Side-chain replacements in a minibinder against a DUF3847 domain-containing protein

The target was a DUF3847 domain-containing protein from Actinomycetes.

Target sequence: MASQIEQRRKSLGGQIAQNTRWGHHEKAQEARRELHFLNAEEYIKNLVDSFPPLTPEQRDRLADLLRGA

Starting binder sequence: SKFFKRLLKLLSGNNSEVAQIFIAGVVDEDVKETYRKSDDEEEFGNFLGKRFKKKLEKAGLLTPEIEKQIAKVRKPLFEFFDEMMKILEDDD

Nothing was assayed; all structures and effects on binding were predicted by a model.

Step 1. F3W/N15V in the binder was expected to lower affinity for the target. Phe3, in helix 1, had rested against the target's Arg33, Glu34 and Phe37, whereas tryptophan reached Glu30 and gave up Phe37. The loop residue Asn15 had hydrogen-bonded to the target's backbone at Val48, Phe51 and Pro52; valine, lacking a polar side chain, made no lasting contact. Elsewhere in the binder, Phe52 gained the target's Phe51, but Phe22 and Met84 lost their packing. The starting design remained the template, meaning the best design so far.

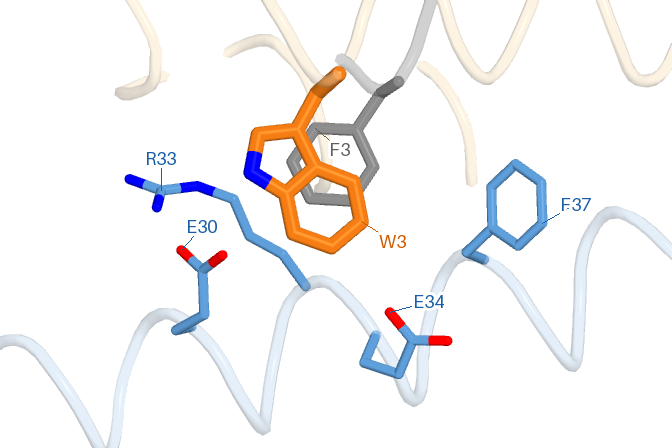
F3W beside the target's Glu30, Arg33, Glu34 and Phe37, with the old binder laid onto the new pose (old side chain gray, new orange, target residues blue). These views use one predicted model apiece and draw its polar contacts as dashes; the description keeps to bonds found in a majority of the models.

Step 2. There was reason to expect that F3A/V18L made binding much weaker. The variant could not be placed reliably on the target, so its contacts were unknown. Alanine removed the ring that had covered the target's Arg33, Glu34 and Phe37, a plausible source of the loss. Leucine lengthened a helix 2 side chain that had met the target's Phe51. The pair was discarded.

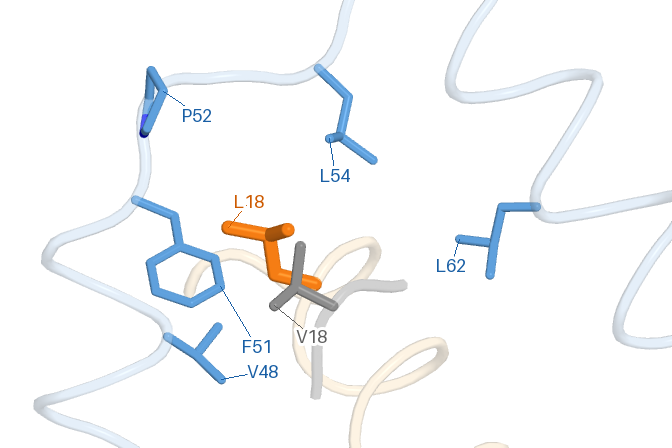
V18L with the target's Val48, Phe51, Pro52, Leu54 and Leu62.

Step 3. Here L10F/I21A was examined. Predicted binding was greatly diminished by it, and no dependable complex emerged. Leu10, in helix 1, had only grazed the target's Lys45, while Ile21, in helix 2, had lain against the target's Leu62, Leu65 and Leu66. Alanine probably left that hydrophobic patch poorly covered, although the added ring at position 10 may also have interfered. The template stood.

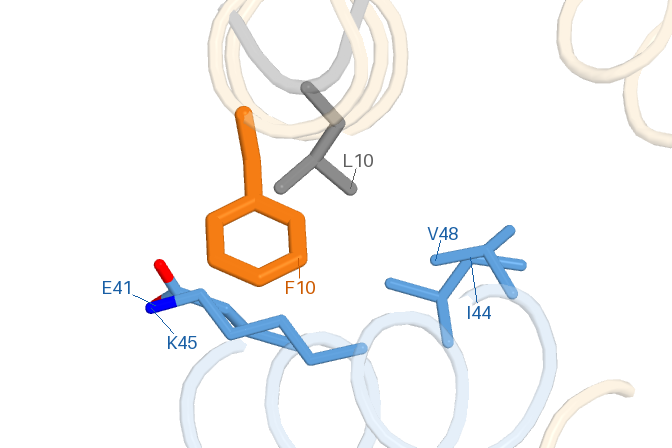
L10F near the target's Glu41, Ile44, Lys45 and Val48, with the variant laid onto the earlier design's pose.

Step 4. Modeling suggested that, upon A19I/E83S, the binder lost much of its affinity. Its position on the target became uncertain. Ala19, in helix 2, had brushed the target's Ile44 and Val48, where isoleucine may have lacked room. Glu83, in helix 5, had hydrogen-bonded to the target's His36 and leaned on Asn39, Ala40 and Tyr43; serine was perhaps too short to do so. Neither replacement was kept.

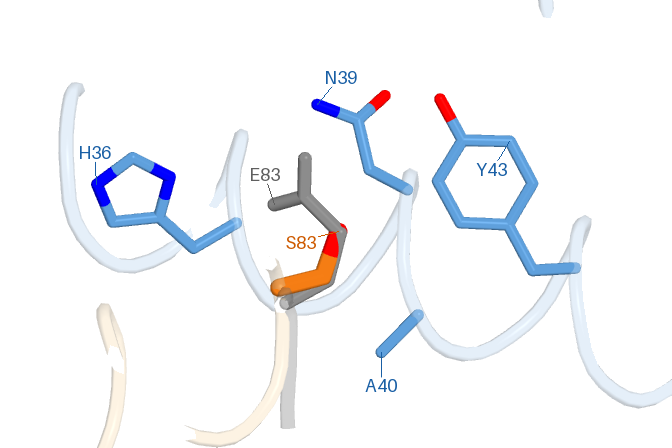
E83S with the target's His36, Asn39, Ala40 and Tyr43.

Step 5. What F22W/E65N did to predicted binding was weaken it sharply. Phe22, in helix 2, had sat against the target's Ile44 and Phe51, and Glu65, in helix 5, against the target's Pro52. The larger indole may have fitted that nonpolar site badly, and asparagine offered less aliphatic chain to the proline. With no trustworthy pose, neither idea could be checked, and the template was unchanged.

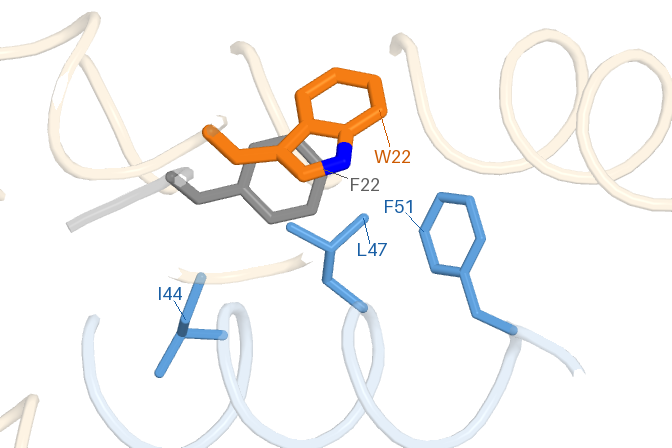
F22W with the target's Ile44, Leu47 and Phe51.

Step 6. In the event of L61Y/E83F, affinity would probably decrease steeply. The model found no convincing arrangement of the two chains. The binder's loop residue Leu61 had nestled against the target's Gln58, Arg61 and Leu62, where tyrosine may have been too bulky. Phenylalanine at binder position 83 could not supply the side-chain hydrogen bond to the target's His36. Both replacements were dropped.

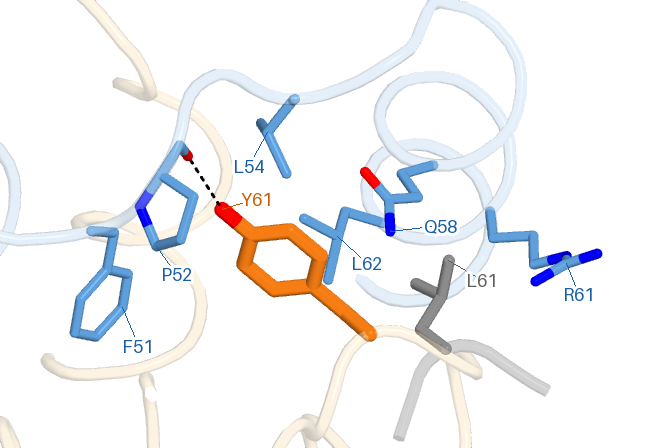
L61Y with the target's Phe51, Pro52, Leu54, Gln58, Arg61 and Leu62.

Step 7. L77F/F80V in the binder was expected to lower affinity considerably, and gave no reliable pose. In helix 5, Leu77 had touched the target's Leu47, and Phe80 had covered the target's Ala40 and Ile44. Both positions stayed hydrophobic, so shape was the likelier problem: valine could have left a hollow, while the new ring could have crowded its neighbours. The template was retained.

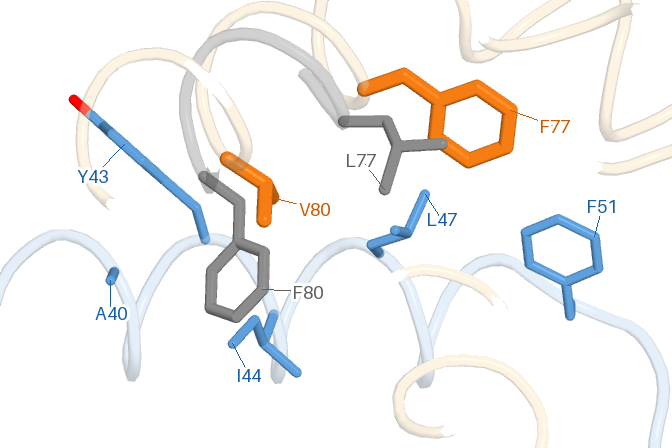
F80V and L77F with the target's Ala40, Tyr43, Ile44, Leu47 and Phe51.

Step 8. There was reason to expect that K55V/E65Y made binding far weaker. No well-defined complex was obtained. Lys55, in helix 4, had scarcely reached the target's Leu65, and Glu65 had met only the target's Pro52. These modest contacts did not explain so large a loss, though valine's poor suitability for helices may have contributed. The pair was set aside.

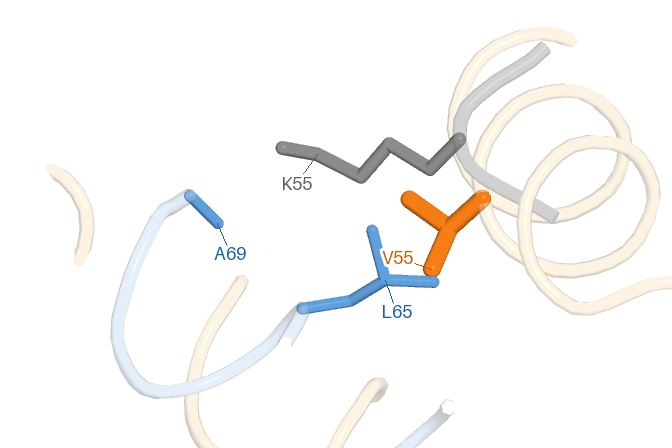
K55V with the target's Leu65 and Ala69.

Step 9. Here N15D/A59Y was examined. Predicted binding was severely diminished by it, leaving the binder's placement unresolved. Aspartate resembles asparagine in shape but cannot donate hydrogen bonds to the target's backbone carbonyls. Valine had shared that deficiency in step 1, suggesting that binder position 15 needed a donor. However, tyrosine also added considerable bulk in helix 4, where Ala59 had just skimmed the target's Arg61. Neither was adopted.

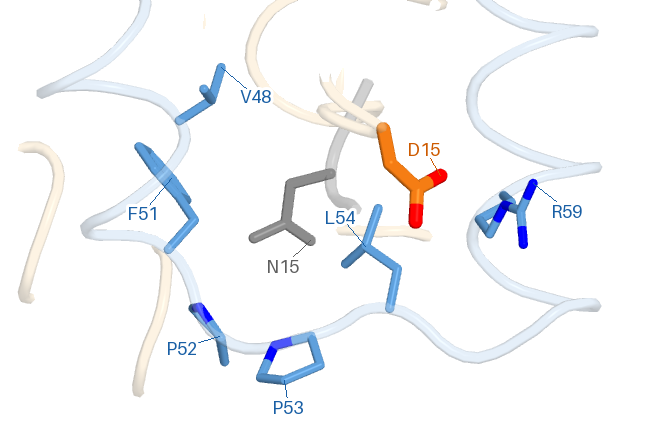
N15D near the target's Val48, Phe51, Pro52, Pro53, Leu54 and Arg59, with the variant laid onto the earlier design's pose.

Step 10. Modeling suggested that, upon I70Q/M84I, the binder lost a great deal of affinity. No credible pose remained. In helix 5, Ile70 had pressed on the target's Phe51, and Met84 on the target's Ala40. Glutamine put a polar amide where hydrocarbon had met an aromatic ring, and branched isoleucine may have lacked methionine's flexible reach. The starting design stayed as the template.

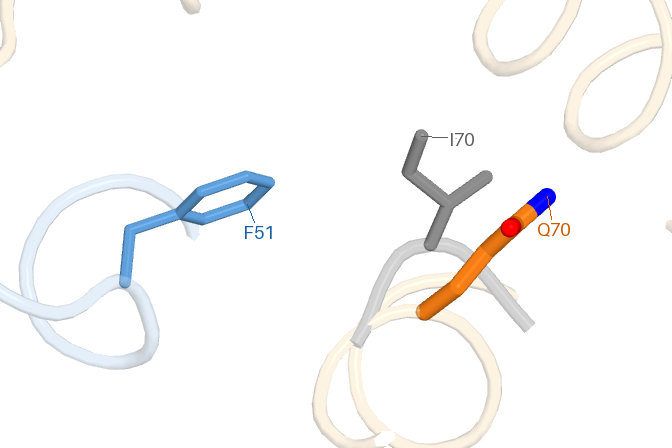
I70Q with the target's Phe51.

Step 11. What V18L/I87V did to predicted binding was strengthen it. Leu18 preserved the contact with the target's Phe51. Val87, in helix 5, met the target's Arg33, His36 and Phe37 as isoleucine had, and added a hydrogen bond from its own backbone to Arg33. The binder's Asp90 gained a salt bridge to that arginine, while its Lys2 lost one to the target's Glu30. The smaller valine may have let the helix end settle closer, though neither replacement was isolated. Tolerance of V18L here pointed to F3A as the likelier liability in step 2. This variant became the template.

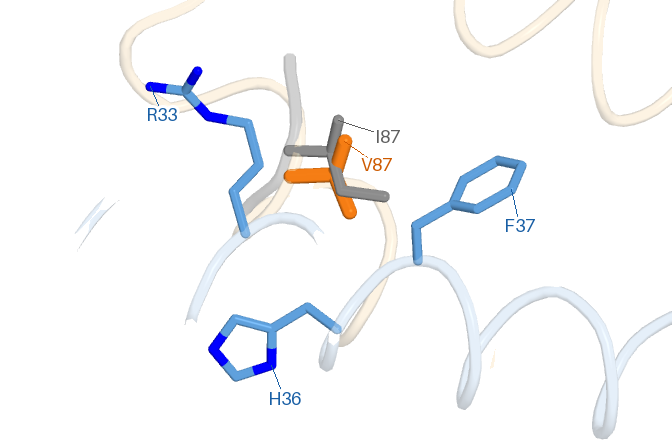
I87V with the target's Arg33, His36 and Phe37.

Step 12. In the event of L10F/E79I, affinity would probably decrease greatly. Leu10 by now rested on the target's Glu41, and phenylalanine added Lys45. Ile79, in helix 5, met the target's Tyr43 as glutamate had. The binder's Leu18 gained the target's Leu62, but its Asn15 lost the bond to the target's Pro52 backbone, its Ala19 left Val48, and its Pro76 left Leu47. The new side chains may thus have shifted the binder at the expense of its wider fit. The template did not change.

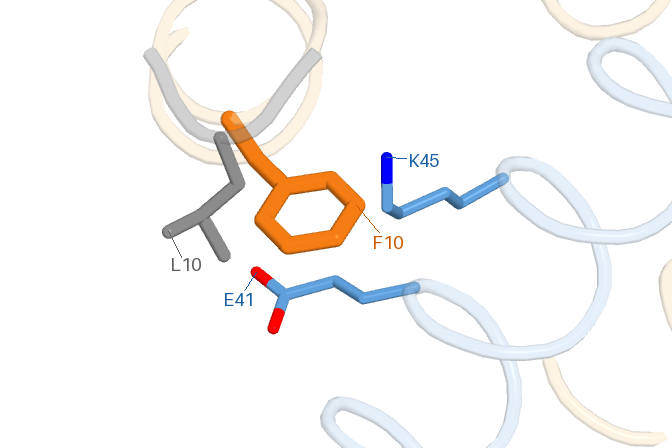
L10F with the target's Glu41 and Lys45.

Step 13. E79I/F80M in the binder was expected to lower affinity drastically, and the complex could not be modelled with confidence. Methionine, like valine in step 7, removed the flat ring from the target's Ala40 and Ile44, hinting that the ring mattered. Yet E79I, opposite the target's Tyr43, had also accompanied the loss in step 12, so responsibility remained unsettled. Both were abandoned.

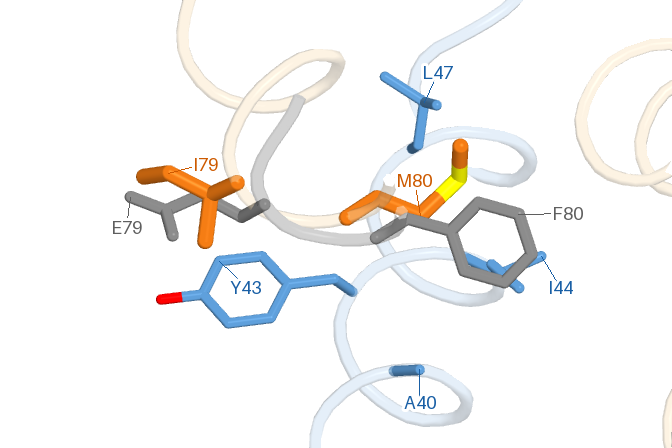
F80M and E79I with the target's Ala40, Tyr43, Ile44 and Leu47.

Step 14. There was reason to expect that N14P/E83N made binding stronger. The loop residue Asn14 had hardly touched the target's Val48, whereas Pro14 hydrogen-bonded through its backbone to the target's Arg59; proline may have stiffened the loop in a useful conformation. Asn83 kept the hydrogen bond to the target's His36 and the packing on His36, Asn39 and Ala40, but released Tyr43. The binder's Asp90 lost its salt bridge. Position 83 therefore seemed not to require a charge, provided it could still bond to the histidine. Both replacements entered the template.

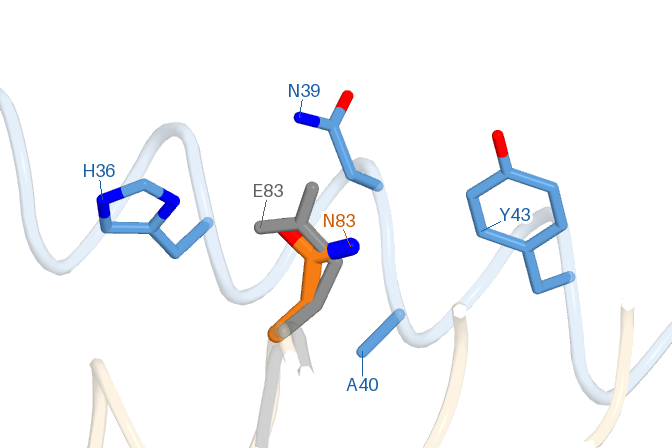
E83N with the target's His36, Asn39, Ala40 and Tyr43.

Step 15. Here L61V/D90T was examined. Predicted binding was enhanced by it. Val61 retained leucine's contacts with the target's Gln58, Arg61 and Leu62, consistent with a site better suited to compact side chains than to the tyrosine of step 6. Near the end of helix 5, Asp90 had been only loosely beside the target's Gln29 and Arg33, whereas Thr90 hydrogen-bonded to Arg33. The target's Leu62 also exchanged the binder's Ile21 for Leu18 as a partner. The new bond may have helped, but the gain belonged to the pair, which was carried forward.

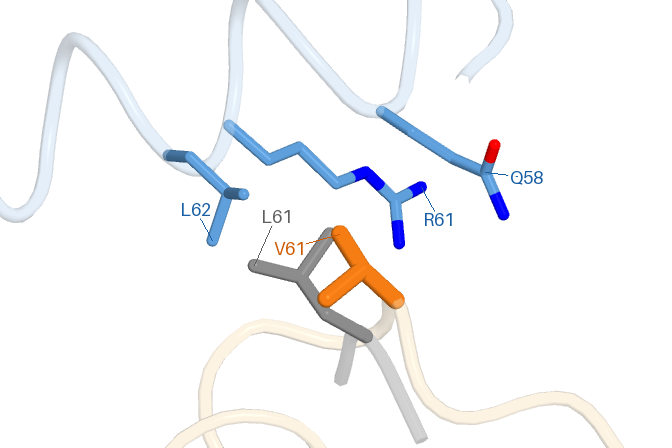
L61V with the target's Gln58, Arg61 and Leu62.

Step 16. Modeling suggested that, upon Q69D/L77W, the binder lost affinity. Gln69, in helix 5, had hydrogen-bonded to the target's Ser50 and lain against Ser50 and Phe51; the shorter aspartate kept only Phe51. Trp77 found no partner beyond the target's Leu47. The binder's Ser16, Phe52 and Lys58 made new contacts, but its Leu7, Ala19 and Ile21 parted from the target's Glu41, Val48 and Leu65, respectively. The lost bond and disturbed packing presumably outweighed the gains, and the template was kept.

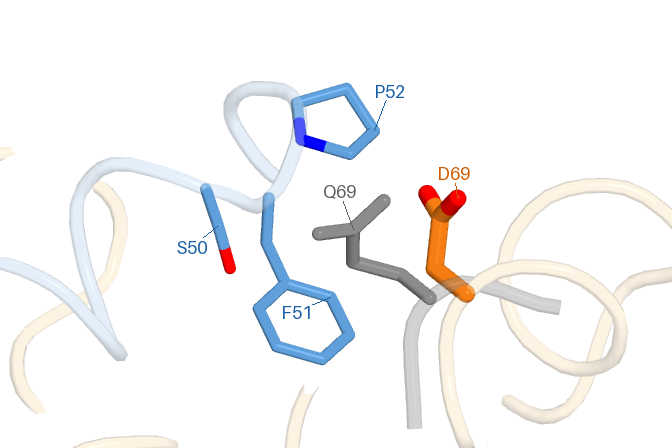
Q69D with the target's Ser50, Phe51 and Pro52.

Step 17. What L7I/P76T did to predicted binding was weaken it. Leu7, in helix 1, had spanned the target's Phe37 and Glu41, but isoleucine, branching nearer the backbone, reached only Phe37. Thr76, in helix 5, kept proline's contact with the target's Leu47 and added Tyr43. The binder's Gln69 gained a bond to the target's Ser50 backbone, while its Phe22 lost the target's Val48. The forfeited packing may have mattered more than the additions. The pair was not retained.

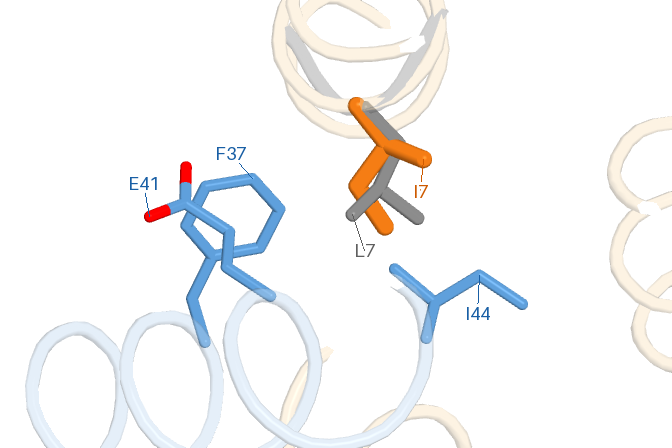
L7I with the target's Phe37, Glu41 and Ile44.

The best design overall was that of step 15, carrying N14P/V18L/L61V/E83N/I87V/D90T. It was predicted to bind far better than the starting design, with a confidently modelled interface.

Final binder sequence: SKFFKRLLKLLSGPNSELAQIFIAGVVDEDVKETYRKSDDEEEFGNFLGKRFKKKLEKAGVLTPEIEKQIAKVRKPLFEFFDNMMKVLETDD

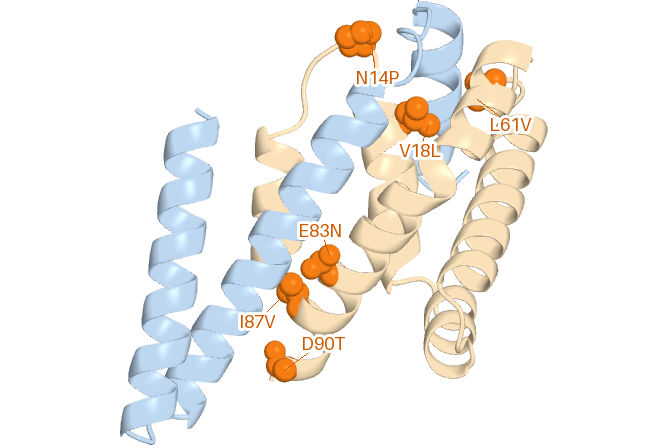
The whole final complex, with the target pale blue, the binder pale orange and side chains differing from the start as orange spheres.

The predictions favored close hydrophobic coverage of this target. The binder's Phe3 and Leu7 lay on the target's Phe37, and its Phe80 and Met84 on the target's Ala40. The binder's Leu18, Phe22, Ile70, Val73 and Leu77 covered the surface formed by the target's Ile44, Leu47, Val48 and Phe51. Aliphatic side chains at binder positions 18, 21 and 61 served the target's Leu62, Leu65 and Leu66, and valine sufficed at 61 and 87.

Among polar contacts, the predictions favored binder amides: Asn15 for the target's backbone around Phe51, Gln69 for its Ser50, and Asn83 for its His36. The binder's Thr90 bonded to the target's Arg33 and its Pro14 backbone to Arg59, while its Arg6 and Glu17 formed salt bridges with the target's Glu34 and Arg59.

Because replacements always came in pairs, the cautions are inferences. The predictions disfavored shrinking the binder's Phe3, Ile21 or Phe80, removing the hydrogen-bond donor at 15, making 70 polar, shortening 69, and putting isoleucine at 7 or 79. They also disfavored larger aromatic side chains at binder positions 3, 10, 22, 61 and 77, where matching the target's shape appeared to count for more than adding bulk.